# A minibinder for the aromatic face of a bacterial cold-shock protein

The binder covers a face of a bacterial cold-shock protein where the strands expose a tryptophan, three phenylalanines and a histidine, bordered by loops rich in charged residues.

Target sequence: MATGTVKWFNASKGFGFIASQDFPKDVFVHITAVKNAGLETLEEGQMVEFDAEPDRKDPSRTSAQNLKAI

Starting minibinder, 92 residues: SNYILHELPIDASKESVKIRNLAEKILNGEKKVSVTLNLAGMELDIDTKGGNASIIVEDDFVLVEFEHDGKTYYLFIDAETFEPDLFLLEEQ

All structures here are predicted, and each verdict on binding is computed from the modelled interface rather than measured. Every round mutates the best design so far, initially the starting design, so mutated residues always belong to the binder.

## Round 1: Phe87 to Glu

Mutating Phe87 to Glu has a negative predicted effect. On binder strand 7, the ring rests against target Lys13, and the glutamate forms a salt bridge with it instead. Binder Phe76 also loses touch with that lysine. An exposed charge pair may be poor compensation for nonpolar cover along the lysine's hydrocarbon stem.

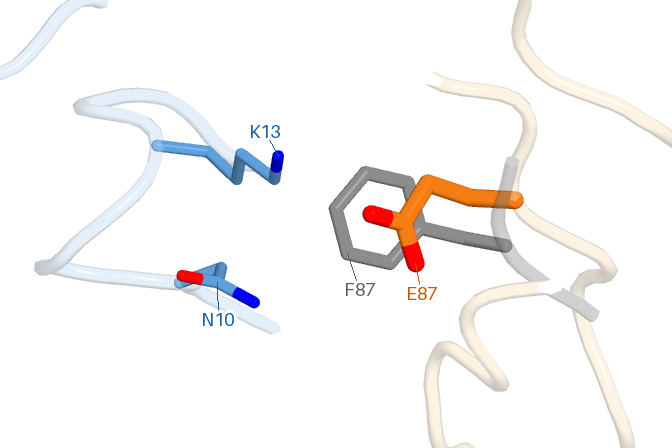
Phe87 to Glu near target Asn10 and Lys13, with the old side chain gray, the new one orange and target residues blue. Dashes in these pictures mark polar contacts in a single prediction; the text counts only contacts that most of the models share.

## Round 2: Phe87 to Gln and Leu89 to Trp

Together, Phe87 to Gln and Leu89 to Trp are predicted to have a negative effect. Gln87 only grazes target Lys13, while Trp89, on the same strand, keeps the contact with target Trp8 and extends to Lys7. Binder Tyr3 loses that lysine, and binder Asp60 loses its hydrogen bond to target His30. Either mutation could be responsible.

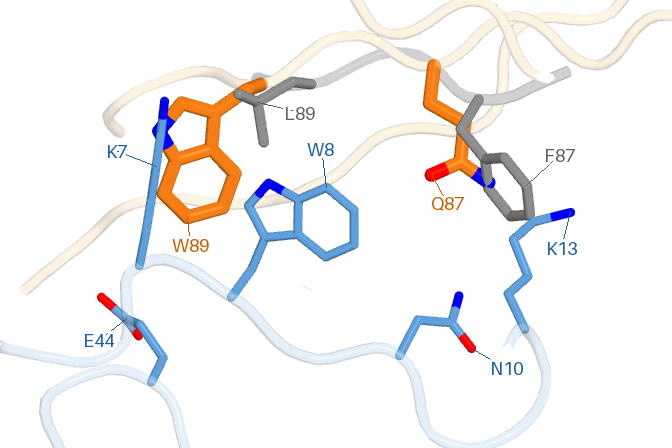
Phe87 to Gln and Leu89 to Trp, with target Lys7, Trp8, Asn10 and Lys13.

## Round 3: Phe61 to Gln

For Phe61 to Gln, the predicted effect is negative. From strand 5, the phenylalanine sits against target Phe15, Phe28 and His30, whereas glutamine makes only glancing contacts. The hydrogen bond from binder Asp60 to target His30 also disappears. This aromatic cluster appears to prefer a broad nonpolar partner to a flexible amide.

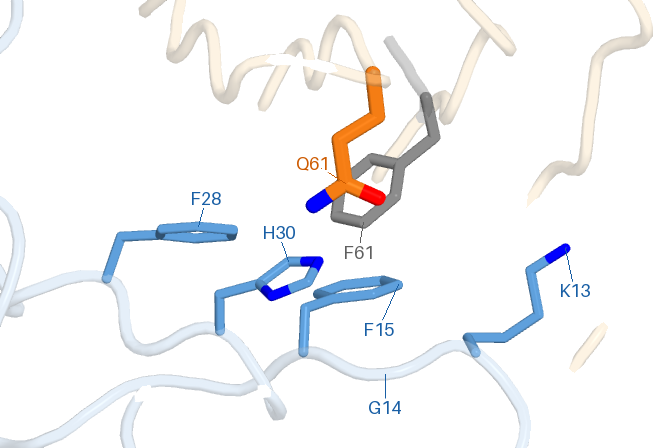
Phe61 to Gln beside target Phe15, Phe28 and His30.

## Round 4: Ile55 to Tyr and Asp59 to Pro

The pairing of Ile55 to Tyr with Asp59 to Pro is neutral in the prediction and is not kept. On strand 4, isoleucine just brushes target Asp58, while tyrosine lies along Lys57 and Asp58 and hydrogen bonds to the lysine's backbone. Loop position 59 has no stable target contact in either form. The added contacts leave the unchanged outcome unexplained.

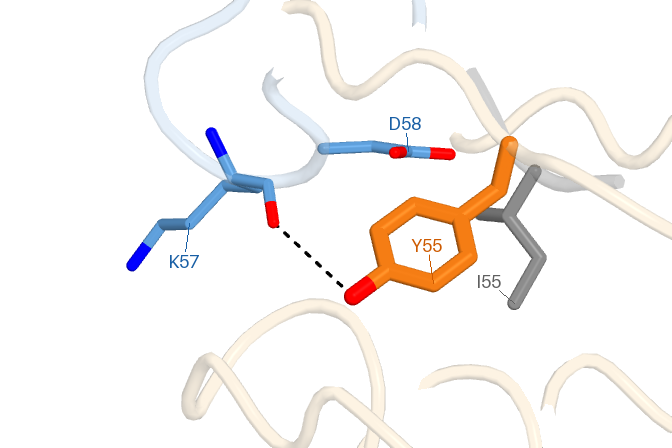
Ile55 to Tyr with target Lys57 and Asp58.

## Round 5: Tyr74 to Leu

A negative predicted effect follows from Tyr74 to Leu. The tyrosine on strand 6 spans target Trp8 and Phe17, but leucine reaches only Trp8. The smaller side chain probably leaves part of the aromatic face uncovered.

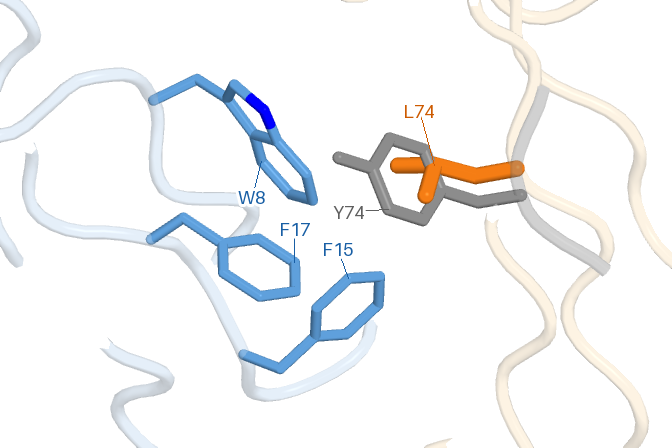
Tyr74 to Leu facing target Trp8, Phe15 and Phe17.

## Round 6: Phe76 to Tyr

Changing Phe76 to Tyr makes little predicted difference, so phenylalanine stays. Both rings lean from strand 6 onto target Lys13 and Phe15, and the extra hydroxyl gains no hydrogen bond to the target.

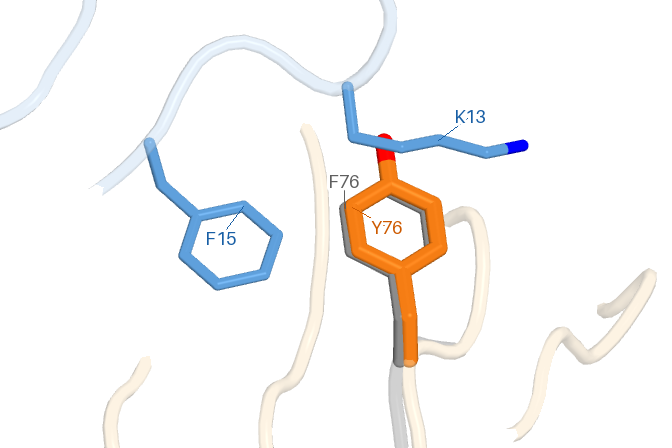
Phe76 to Tyr next to target Lys13 and Phe15.

## Round 7: Lys31 to Asp and Phe76 to Met

With Lys31 to Asp and Phe76 to Met, the predicted effect is positive, and both enter the best design so far. Loop residue 31 gives up faint contacts with target Lys57 and Pro59. Met76 keeps target Phe15 but releases Lys13, whose salt bridge switches from binder Asp85 to binder Glu7. On binder strand 1, Tyr3 gains target Trp8 while losing a backbone hydrogen bond to Glu44, and Leu5 gains target Phe15.

Flexible methionine may let its neighbors settle, or removing a positive charge near target Lys57 may help. The round cannot separate the two.

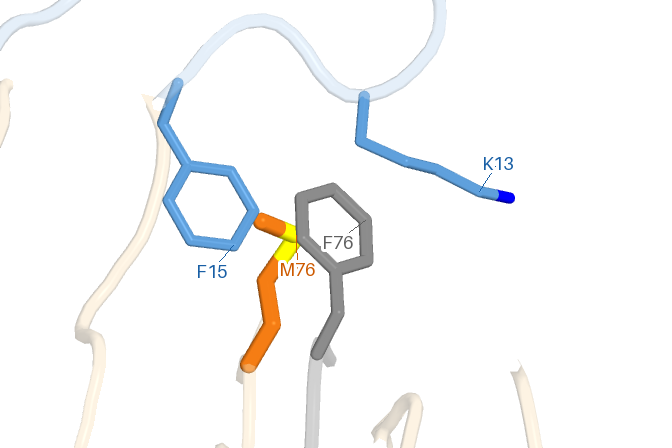
Phe76 to Met with target Lys13 and Phe15.

## Round 8: Ile55 to Tyr

On its own, Ile55 to Tyr has a positive predicted effect and is carried forward. The backbone hydrogen bond to target Asp58 remains, while tyrosine adds packing against Lys57 and Asp58 and a hydrogen bond to the Lys57 backbone. A flat ring with a polar tip plausibly suits this charged loop. In round 4, the proline or the different background may have masked the benefit.

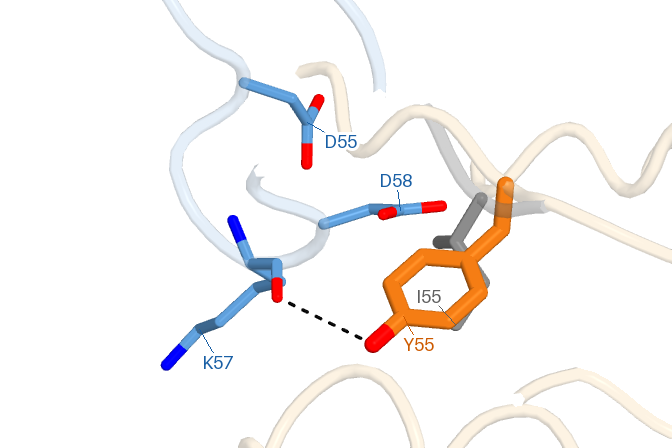
Ile55 to Tyr alongside target Asp55, Lys57 and Asp58.

## Round 9: Tyr55 to Asn and Glu58 to Tyr

The predicted effect of Tyr55 to Asn plus Glu58 to Tyr is negative. Asn55 holds on to target Asp58 but loses both interactions with Lys57. Binder Tyr58, in a loop, meets target Phe28 and His30 as glutamate does, though binder Asp60 no longer hydrogen bonds to His30. Round 8 suggests that losing Tyr55 contributes, without ruling out a cost from Tyr58.

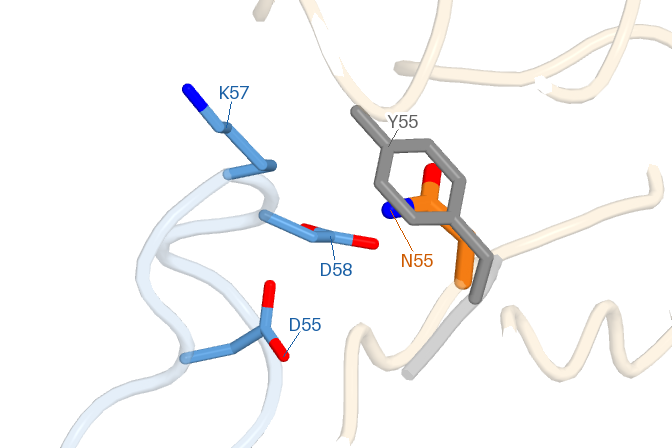
Tyr55 to Asn near target Asp55, Lys57 and Asp58.

## Round 10: Asn2 to Ser and Ser54 to Phe

Combining Asn2 to Ser with Ser54 to Phe gives a strongly negative predicted effect. Near the binder's N terminus, Ser2 trades packing against target Glu44 for a hydrogen bond. On strand 4, Phe54 still touches target Arg61 but lacks serine's hydrogen bond to it. Binder Ile56 also loses target Phe17, and binder Glu58 and Asp60 lose His30. The bulky ring may displace this stretch, although neither mutation is tested alone.

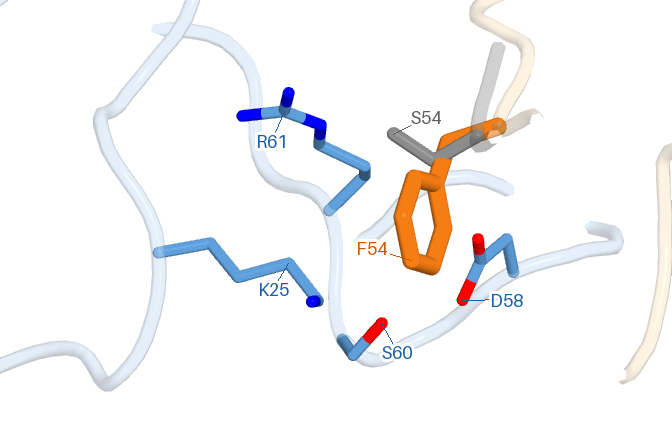
Ser54 to Phe among target Lys25, Asp58, Ser60 and Arg61.

## Round 11: Leu89 to His

For Leu89 to His, the effect is predicted to be strongly negative. Leucine lies against target Trp8, whereas histidine scarcely reaches it or Lys7. New contacts elsewhere with target Phe15 and Lys13 do not compensate, suggesting that nonpolar cover on the tryptophan matters greatly.

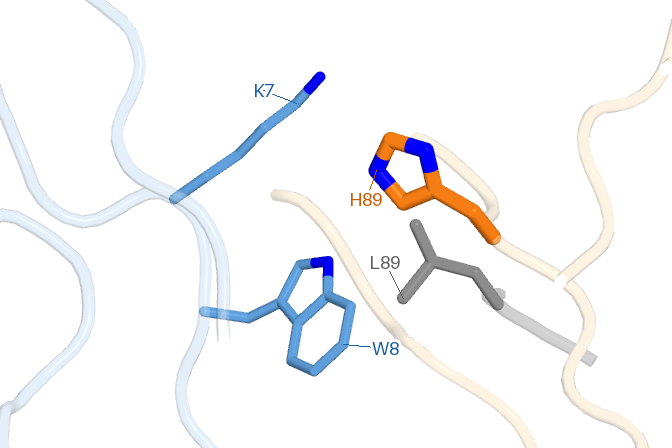
Leu89 to His beside target Lys7 and Trp8.

## Round 12: Glu58 to Trp

Glu58 to Trp comes out negative in the prediction. Tryptophan retains target Phe28 and His30, adds Ser63 and hydrogen bonds to His30, but binder Ile56 separates from target Phe17. Bulk in this loop may gain peripheral contacts at the expense of central packing.

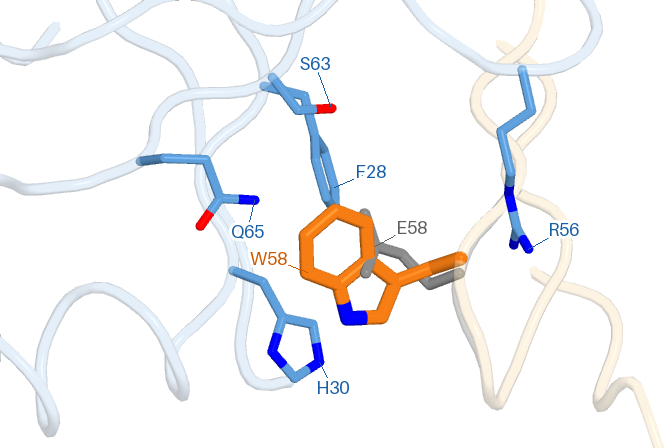
Glu58 to Trp with target Phe28, His30 and Ser63.

## Round 13: Gly29 to Glu

The predicted effect of Gly29 to Glu is neutral, and glycine is retained. This loop position goes from skimming target Lys57 to lying against it in a salt bridge. The cost of desolvating the charges may offset their attraction.

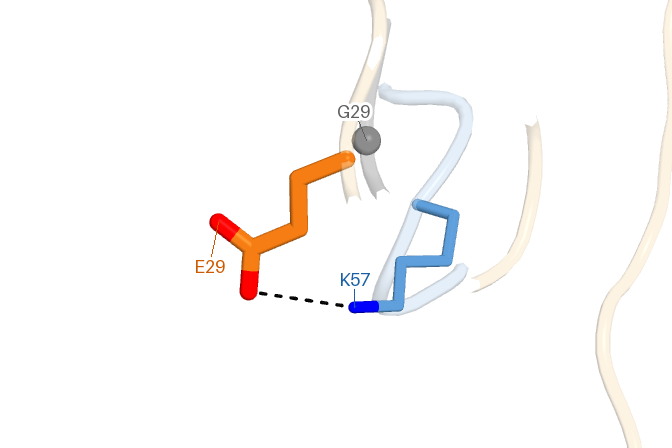
Gly29 to Glu next to target Lys57.

## Round 14: Tyr74 to Phe

Tyr74 to Phe leaves the prediction about level and is not adopted. The ring still spans target Trp8 and Phe17 and also meets Phe15. Read alongside the leucine of round 5, this suggests that the ring matters and the hydroxyl is dispensable.

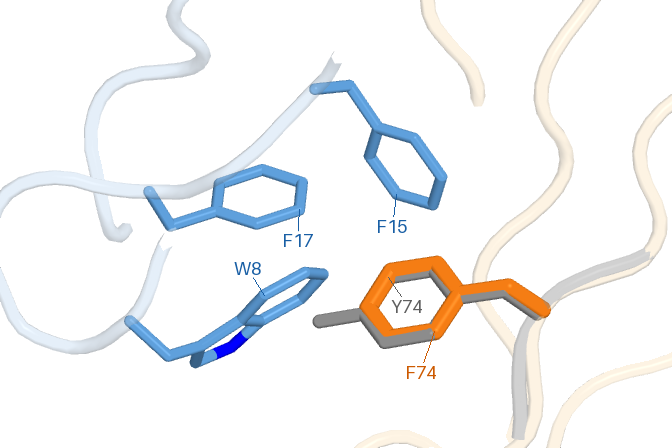
Tyr74 to Phe facing target Trp8, Phe15 and Phe17.

## Round 15: Val57 to Tyr

A large negative effect is predicted for Val57 to Tyr. Valine, on strand 4, touches target Lys57 and makes a backbone hydrogen bond to target Asp55. Tyrosine abandons both for target Phe28 and His30, and binder Tyr55 loses its backbone hydrogen bond to target Asp58. The larger residue seems to pull the strand away from the target loop, a loss that its new hydrogen bond to His30 does not repay.

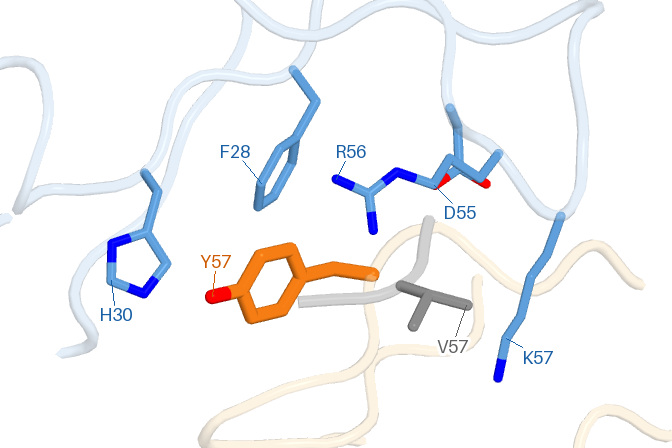
Val57 to Tyr among target Phe28, His30, Asp55 and Lys57.

## Round 16: Phe87 to Met

Phe87 to Met has a positive predicted effect and joins the best design so far. Methionine keeps the contact with target Lys13 and also reaches Phe15, while binder Asp85 regains its salt bridge to Lys13. Unlike the polar glutamate and glutamine tried here, it offers a flexible nonpolar chain, which may fit between lysine and ring better than rigid phenylalanine does.

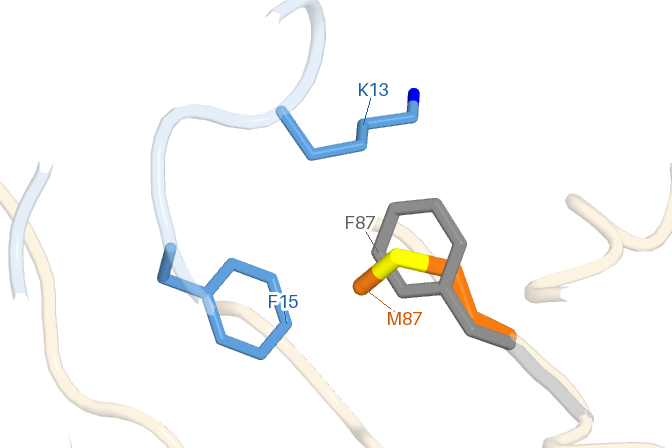
Phe87 to Met with target Lys13 and Phe15.

## Round 17: Ile56 to Met

No clear predicted change comes from Ile56 to Met, so isoleucine remains. Both reach from strand 4 to target Phe17, Phe28 and Arg61, and the only addition is a contact between binder Met76 and target Lys13. The site appears to accept either aliphatic shape.

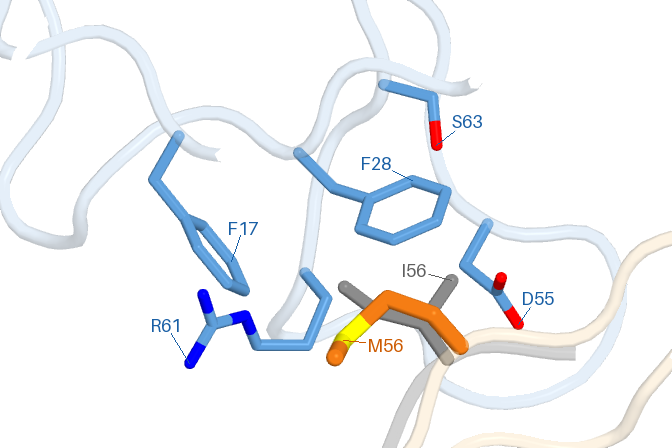
Ile56 to Met near target Phe17, Phe28 and Arg61.

## The resulting design

The overall best comes from round 16 and carries Lys31 to Asp, Ile55 to Tyr, Phe76 to Met and Phe87 to Met. Its predicted binding is far better than the starting design's, and its interface is modelled with confidence.

Final sequence: SNYILHELPIDASKESVKIRNLAEKILNGEDKVSVTLNLAGMELDIDTKGGNASYIVEDDFVLVEFEHDGKTYYLMIDAETFEPDLMLLEEQ

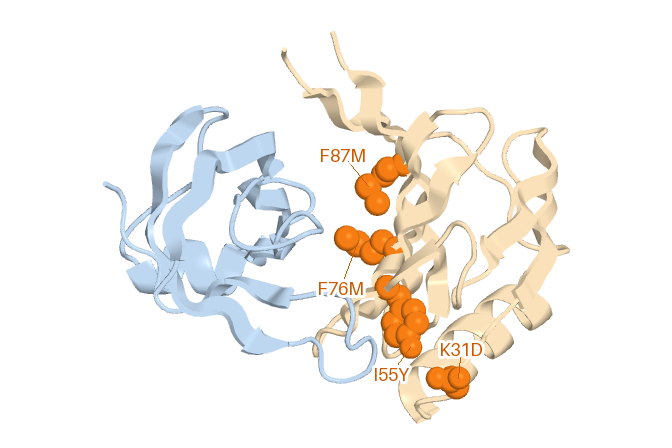
The final complex, with the target pale blue, the binder pale orange and side chains that differ from the start as orange spheres.

## What this target wants from a binder

The predictions favor nonpolar cover over target Trp8, Phe15, Phe17 and Phe28. On the binder, that means aromatic rings at 61 and 74, leucine at 89, isoleucine or methionine at 56, and methionine at 87. Methionine also fits at 76, although its gain is seen only together with Asp31.

Along the target loop from Asp55 to Arg61, they favor binder Tyr55 for packing and hydrogen bonding, with compact residues at 57 and probably 54. Binder Glu7 and Asp85 pair with target Lys13, and binder Asp60 makes a hydrogen bond to target His30 that several poorer variants lose.

The predictions argue against polar replacements at binder positions 61, 87 and 89, and against large rings at 57, 58 and possibly 54. An extra salt bridge or peripheral contact is not enough in itself, particularly when it costs central packing or backbone hydrogen bonds.